An antibody Fv against an EfeO-type cupredoxin-like protein

The target, an EfeO-type cupredoxin-like domain-containing protein from Pseudomonadota: MKNLLIAALFGVISTSVLAGESTFEISIKDHMFSPAELTIPAGERVKLIISNDDASPEEFEGEDFDIEKVIPGNSKGTVFVGPFEPGRYEFVGEFHEATAKGALIVE

The starting Fv: VH: EVQLQQSGAEVVRSGASVKLSCTASGFTFTDNDMHWVKQRPEKGLEWIGWIDAEGNTFYVPKFQGKATMTADTSSNTAYLQLSSLTSEDTAVYYCNAVEETPEPVLDYWGQGTLVTVSA VL: DIVMTQSQKFMSTSVGDRVSITCKASQNVLYTLAWYQQKPGQSPKLMIYSASTRATGVPDRFTGSGSGTDFTLTISNMQSEDLADYFCQQSFEPPPTFGAGTKLELK

The site spans target strands bearing K69, V70, N74, K76, T78 and F80, and loops bearing R45, P57, P72 and F95. The heavy chain meets the basic residues and N74, while the light chain covers a largely nonpolar patch around V70. Numbering runs sequentially along each chain, with no antibody scheme applied. All structures and binding effects described here are computed, not measured. Each variant is compared with the baseline, the best design up to that point.

The first variant combines heavy-chain N56T and F58L with light-chain E93F and P94E. N56 has no steady contact, F58 rests on target N74, E93 grazes target P57, and P94 lies against target G73. If we introduce these swaps, the prediction is much looser binding. No reliable pose emerges, so the loss cannot be traced to any one of them.

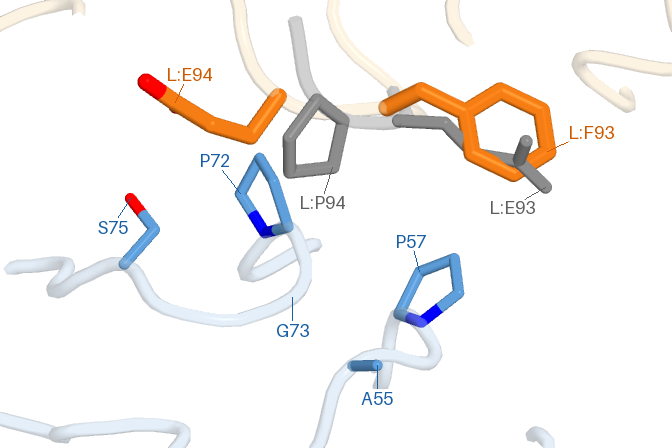
Light-chain P94E and E93F near target P57, P72 and G73, with old side chains gray, new ones orange and target residues blue. Dashes in these pictures mark polar contacts in a single prediction; some don't hold up in repeat predictions, and the text doesn't count them.

Heavy-chain P102R replaces a proline that sits against target R45 and F80. The predicted verdict is greatly reduced binding, with no dependable pose. Proline's ring may both shape the CDR-H3 loop and supply a nonpolar contact, whereas arginine is flexible and would bring positive charge toward R45.

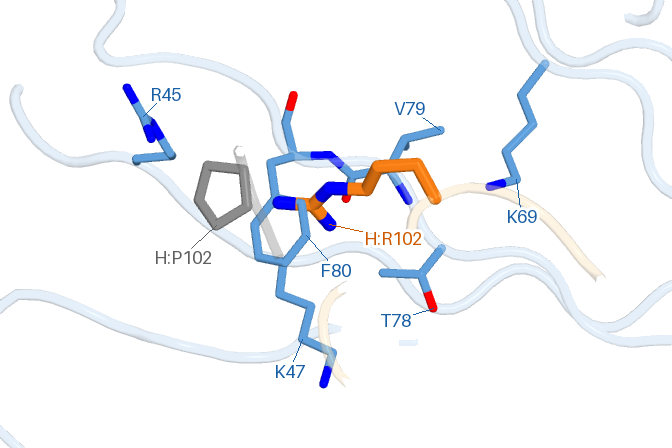
Heavy-chain P102R, laid onto the baseline pose, near target R45 and F80.

Heavy-chain N56P and P102A come next, with light-chain Y31I and F92Y. N56 is free of steady contacts, and P102 meets target R45 and F80. Y31 hydrogen-bonds to target E59 and the V70 backbone while leaning on V70, and F92 covers target P57, V70 and F95. Together the changes sharply decrease predicted affinity. The pose is uncertain, and although isoleucine cannot make tyrosine's hydrogen bonds, any of the swaps could contribute.

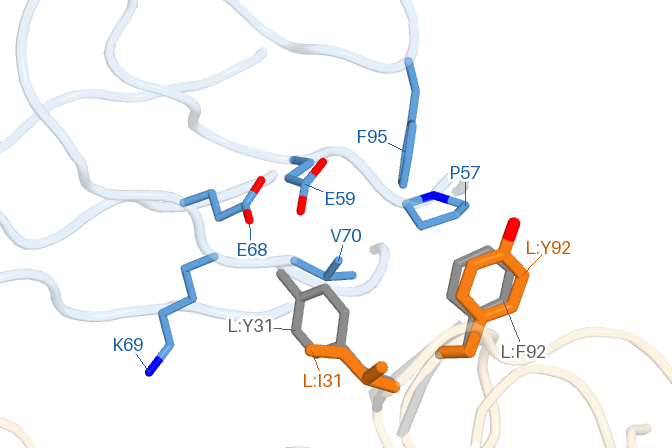
Light-chain F92Y and Y31I, laid onto the baseline pose, near target P57, E59, V70 and F95.

Heavy-chain T101I alters a residue that only brushes target F80. With this swap, the binder is expected to bind far less tightly, and it has no trustworthy pose. So faint a contact does not explain the result, though threonine's hydroxyl or small size may help organize the loop.

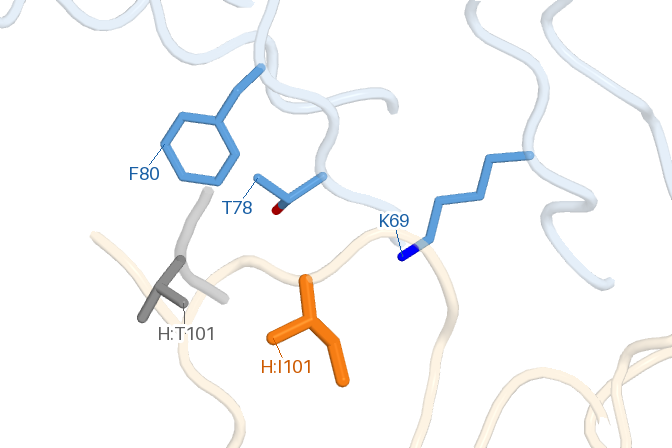
Heavy-chain T101I, laid onto the baseline pose, near target K69, T78 and F80.

Light-chain P94L replaces the proline lying against target G73. If we introduce it, we see much tighter predicted binding. Leucine settles against target P72 and N74, probably because its longer, branched side chain covers surface that the compact proline cannot reach. P94L enters the baseline.

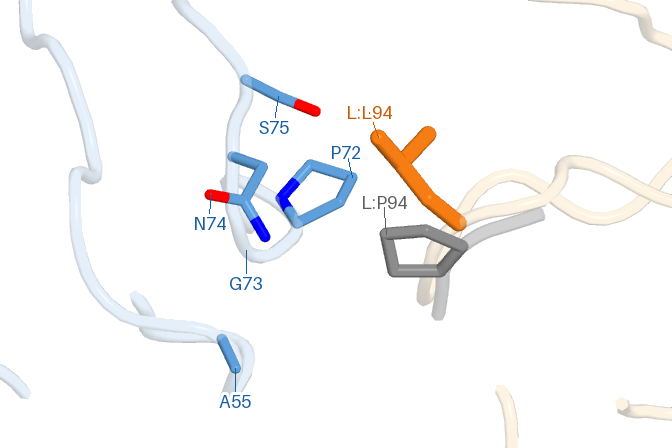
Light-chain P94L near target P72, G73 and N74.

Heavy-chain W50F and F58Y are combined with light-chain Y31Q and L94Q. W50 hydrogen-bonds to the target N74 backbone, F58 rests on N74, Y31 holds target E59 and V70, and L94 covers target P72 and N74. The computed verdict is greatly reduced binding. In a shifted pose, F50 only skims N74, Y58 and Q31 lack steady contacts, and heavy-chain D33 loses its salt bridge to target K76. Q94 gains a hydrogen bond to target S75, but one new polar contact apparently cannot offset so many losses.

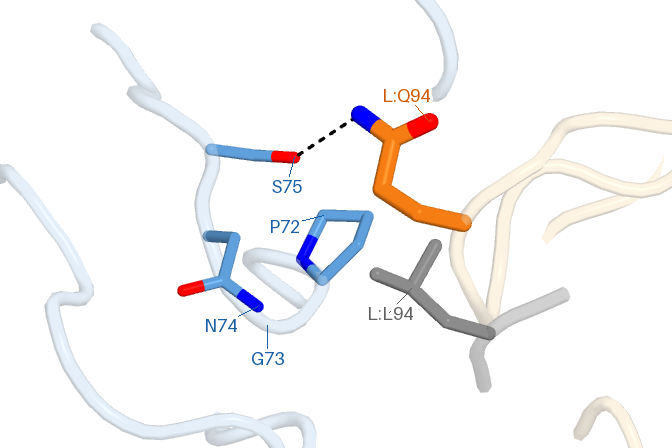
Light-chain L94Q near target P72, N74 and S75.

Heavy-chain M34I involves a residue with no steady target contact. The change decreases the binder's predicted affinity. Isoleucine makes no contact either, yet the pose shifts. This position usually faces into the antibody domain, so altered internal packing may be moving CDR-H1.

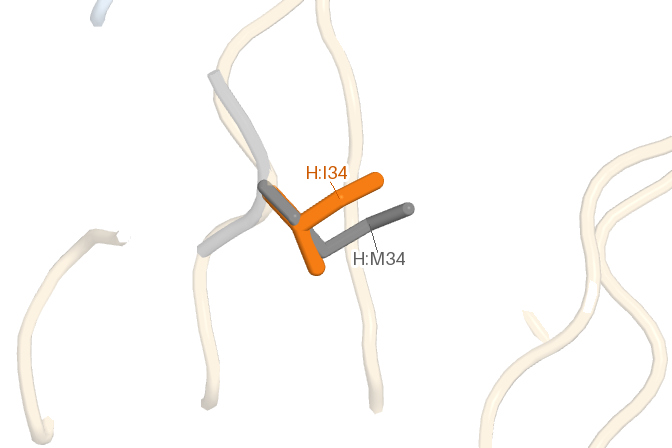
Heavy-chain M34I, with the old binder laid onto the new pose and no target residue close enough to draw.

Heavy-chain F58L and T101V change the ring on target N74 and the threonine that brushes target F80. With this pair, the binder is expected to bind far less tightly. No reliable pose is found. Valine, like isoleucine earlier, removes the hydroxyl at 101, and leucine removes the flat face at 58, but their effects cannot be separated.

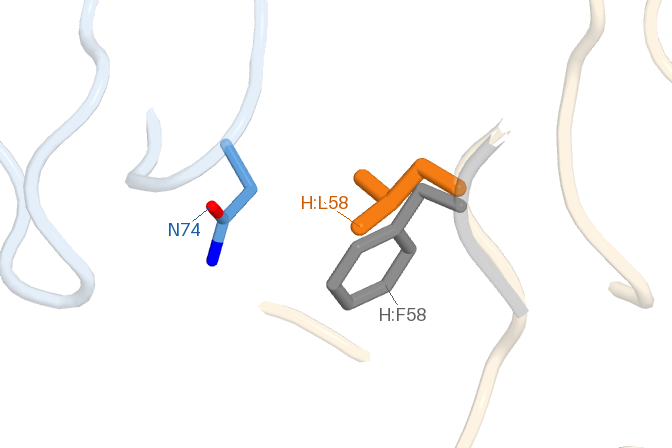
Heavy-chain F58L, laid onto the baseline pose, near target N74.

Heavy-chain D33P and V105L are joined by light-chain L33V and P96I. Of the old residues, only D33 has a steady contact, its salt bridge to target K76. If we introduce all four, the model shows tighter binding. None of the new residues touches the target steadily, but heavy-chain W50 now also lies against N74, and heavy-chain D52 still pairs with K76. The D33 bridge is thus dispensable in this setting, and the gain may come from subtly reshaped loops. All four swaps join the baseline.

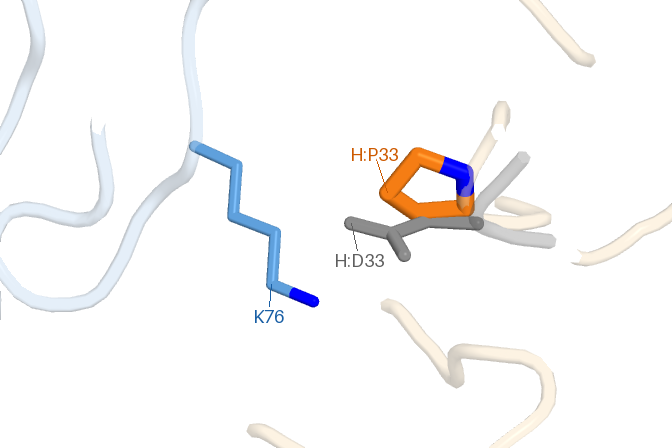
Heavy-chain D33P near target K76.

Heavy-chain D52H and E100L accompany light-chain Y31F and L94F. D52 forms a salt bridge with target K76, and E100 forms one with target K69 while resting on T78. Y31 holds target E59 and V70, and L94 covers target P72 and N74. The predicted verdict is greatly reduced binding, without a dependable pose. Removing both acidic partners of the lysines is a plausible cause, though the light-chain swaps may share the cost.

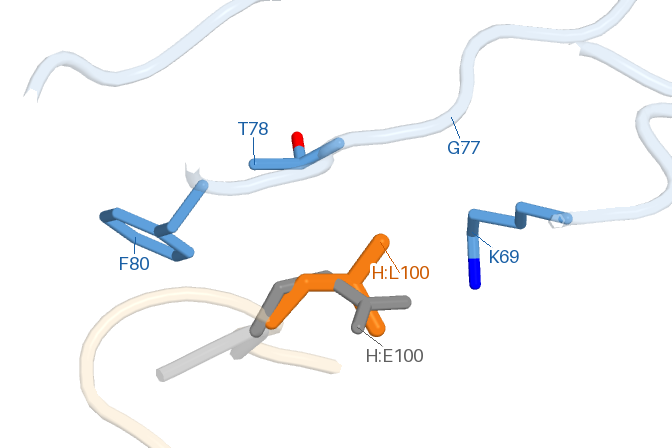
Heavy-chain E100L, laid onto the baseline pose, near target K69 and T78.

Heavy-chain D52E is combined with light-chain L30I, F92D and E93M. D52 pairs with target K76, L30 meets target F95, F92 covers target P57, V70 and F95, and E93 now grazes target P72. These changes sharply decrease computed affinity and leave the pose unresolved. Aspartate at 92 would put a charge against a nonpolar patch, which is a likely liability but is not tested alone.

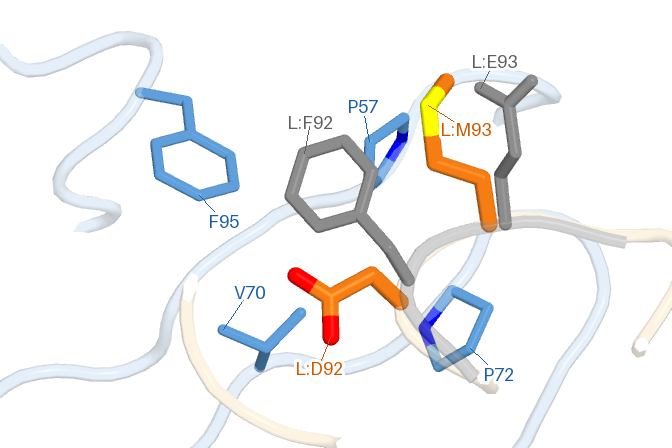
Light-chain F92D and E93M, laid onto the baseline pose, near target P57, V70, P72 and F95.

Light-chain F92Y, on its own, adds a hydroxyl to the ring covering target P57, V70 and F95. With it, the binder is expected to bind less tightly. Tyrosine keeps the same neighbors, so lost contacts are not the explanation. Its hydroxyl may give up some hydration without finding a hydrogen-bond partner.

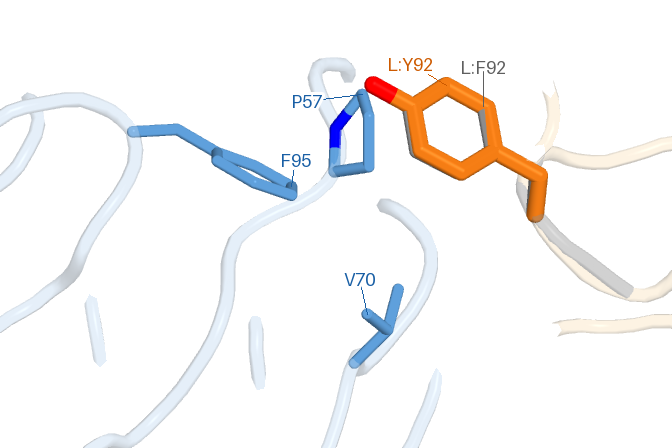
Light-chain F92Y near target P57, V70 and F95.

Light-chain S52T changes a CDR-L2 residue with no steady target contact. If we introduce it, predicted binding holds about steady. Threonine also stays clear of the target, and its extra methyl group presumably has little to disturb. The baseline keeps serine.

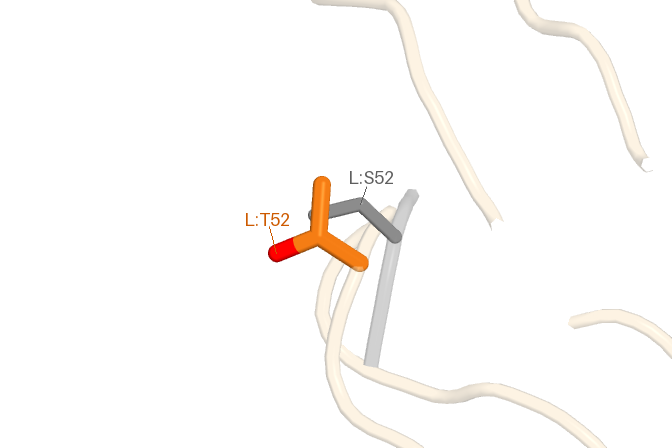
Light-chain S52T, with no target residue close enough to draw.

Light-chain Y31F and F92Y remove a hydroxyl from the ring that holds target E59 and V70, and add one to the ring on target P57, V70 and F95. The computed verdict is greatly reduced binding. The pose shifts, Y92 keeps its neighbors, and F31 still leans on V70 but loses both hydrogen bonds. Because F92Y alone costs less, the further loss probably reflects the missing hydroxyl at 31.

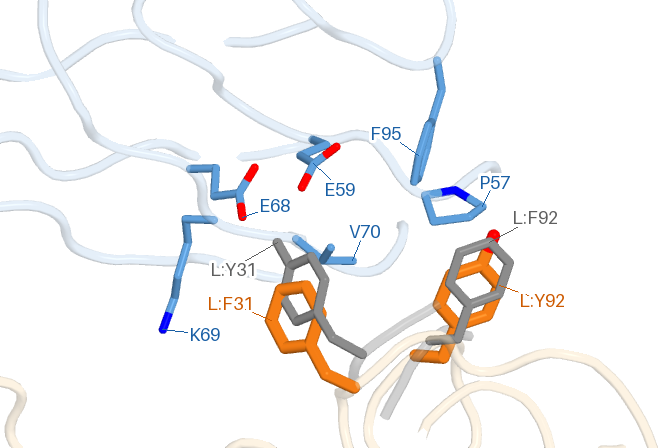
Light-chain F92Y and Y31F near target P57, E59, V70 and F95.

Heavy-chain V98K and P104G alter two CDR-H3 residues without steady target contacts. Together they increase the binder's predicted affinity. Neither new residue gains a contact, so the reason is unclear, although glycine may let the loop settle more comfortably. Both swaps pass into the baseline.

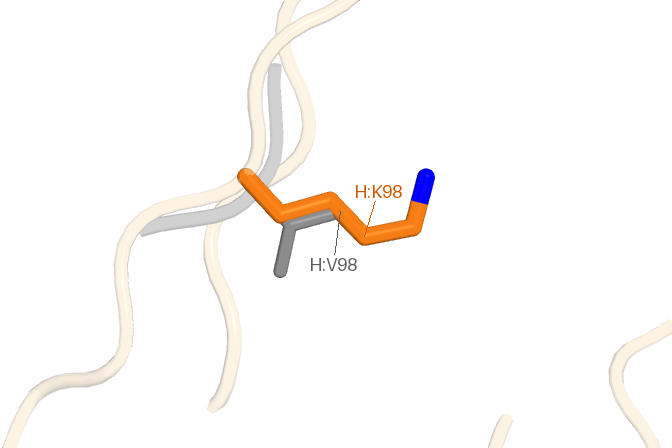
Heavy-chain V98K, with no target residue close enough to draw.

Heavy-chain W50N, T101M and P102Y come with light-chain Y31K. W50 hydrogen-bonds to and rests on target N74, T101 brushes target F80, P102 meets target R45 and F80, and Y31 holds target E59 and V70. With these swaps, the binder is expected to bind far less tightly. M101 and Y102 retain their predecessors' contacts, and heavy-chain E100 gains a hydrogen bond to the target T78 backbone. However, N50 and K31 have no steady contacts, heavy-chain D52 loses K76, and heavy-chain F58 leaves N74. Losing two aromatic anchors probably loosens the surrounding interface.

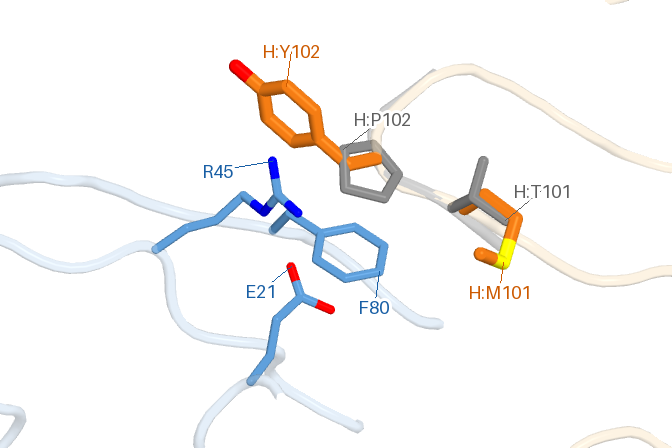
Heavy-chain P102Y and T101M near target E21, R45 and F80.

The best design overall carries heavy-chain D33P, V98K, P104G and V105L with light-chain L33V, P94L and P96I. It is predicted to bind far more tightly than the starting Fv, with a confidently modelled interface in which heavy-chain D31 also pairs with target K47 and rests on I49.

Its sequence: VH: EVQLQQSGAEVVRSGASVKLSCTASGFTFTDNPMHWVKQRPEKGLEWIGWIDAEGNTFYVPKFQGKATMTADTSSNTAYLQLSSLTSEDTAVYYCNAKEETPEGLLDYWGQGTLVTVSA VL: DIVMTQSQKFMSTSVGDRVSITCKASQNVLYTVAWYQQKPGQSPKLMIYSASTRATGVPDRFTGSGSGTDFTLTISNMQSEDLADYFCQQSFELPITFGAGTKLELK

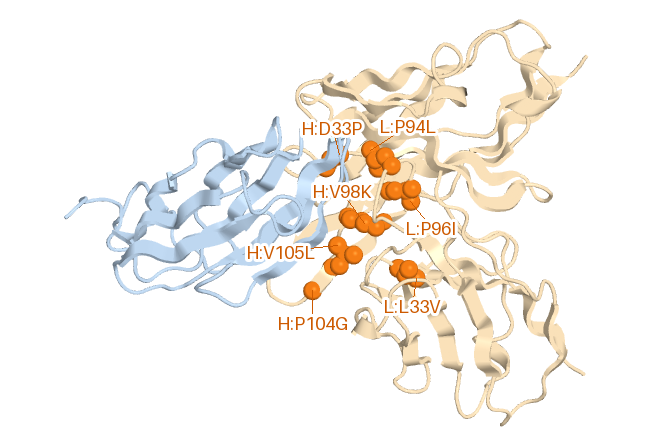
The final complex, with the target pale blue, the binder pale orange and side chains that differ from the start as orange spheres.

On the light chain, the predictions favor tyrosine at 31, whose hydroxyl reaches target E59 and the V70 backbone, and phenylalanine at 92 on target P57, V70 and F95, flanked by L30 and T32. Leucine at 94, against target P72 and N74, gives the clearest single gain. On the heavy chain, the favored design keeps aromatic W50 and F58 at target N74, acidic D31, D52 and E100 facing target K47, K76 and K69, and P102 against target R45 and F80, though most of these are never varied alone. The predictions argue against adding polarity at light-chain 92, removing the light-chain Y31 hydroxyl, or making heavy-chain P102R, T101I or M34I. Residues without steady contacts can shift predicted binding either way, so they deserve testing along with those that touch the target.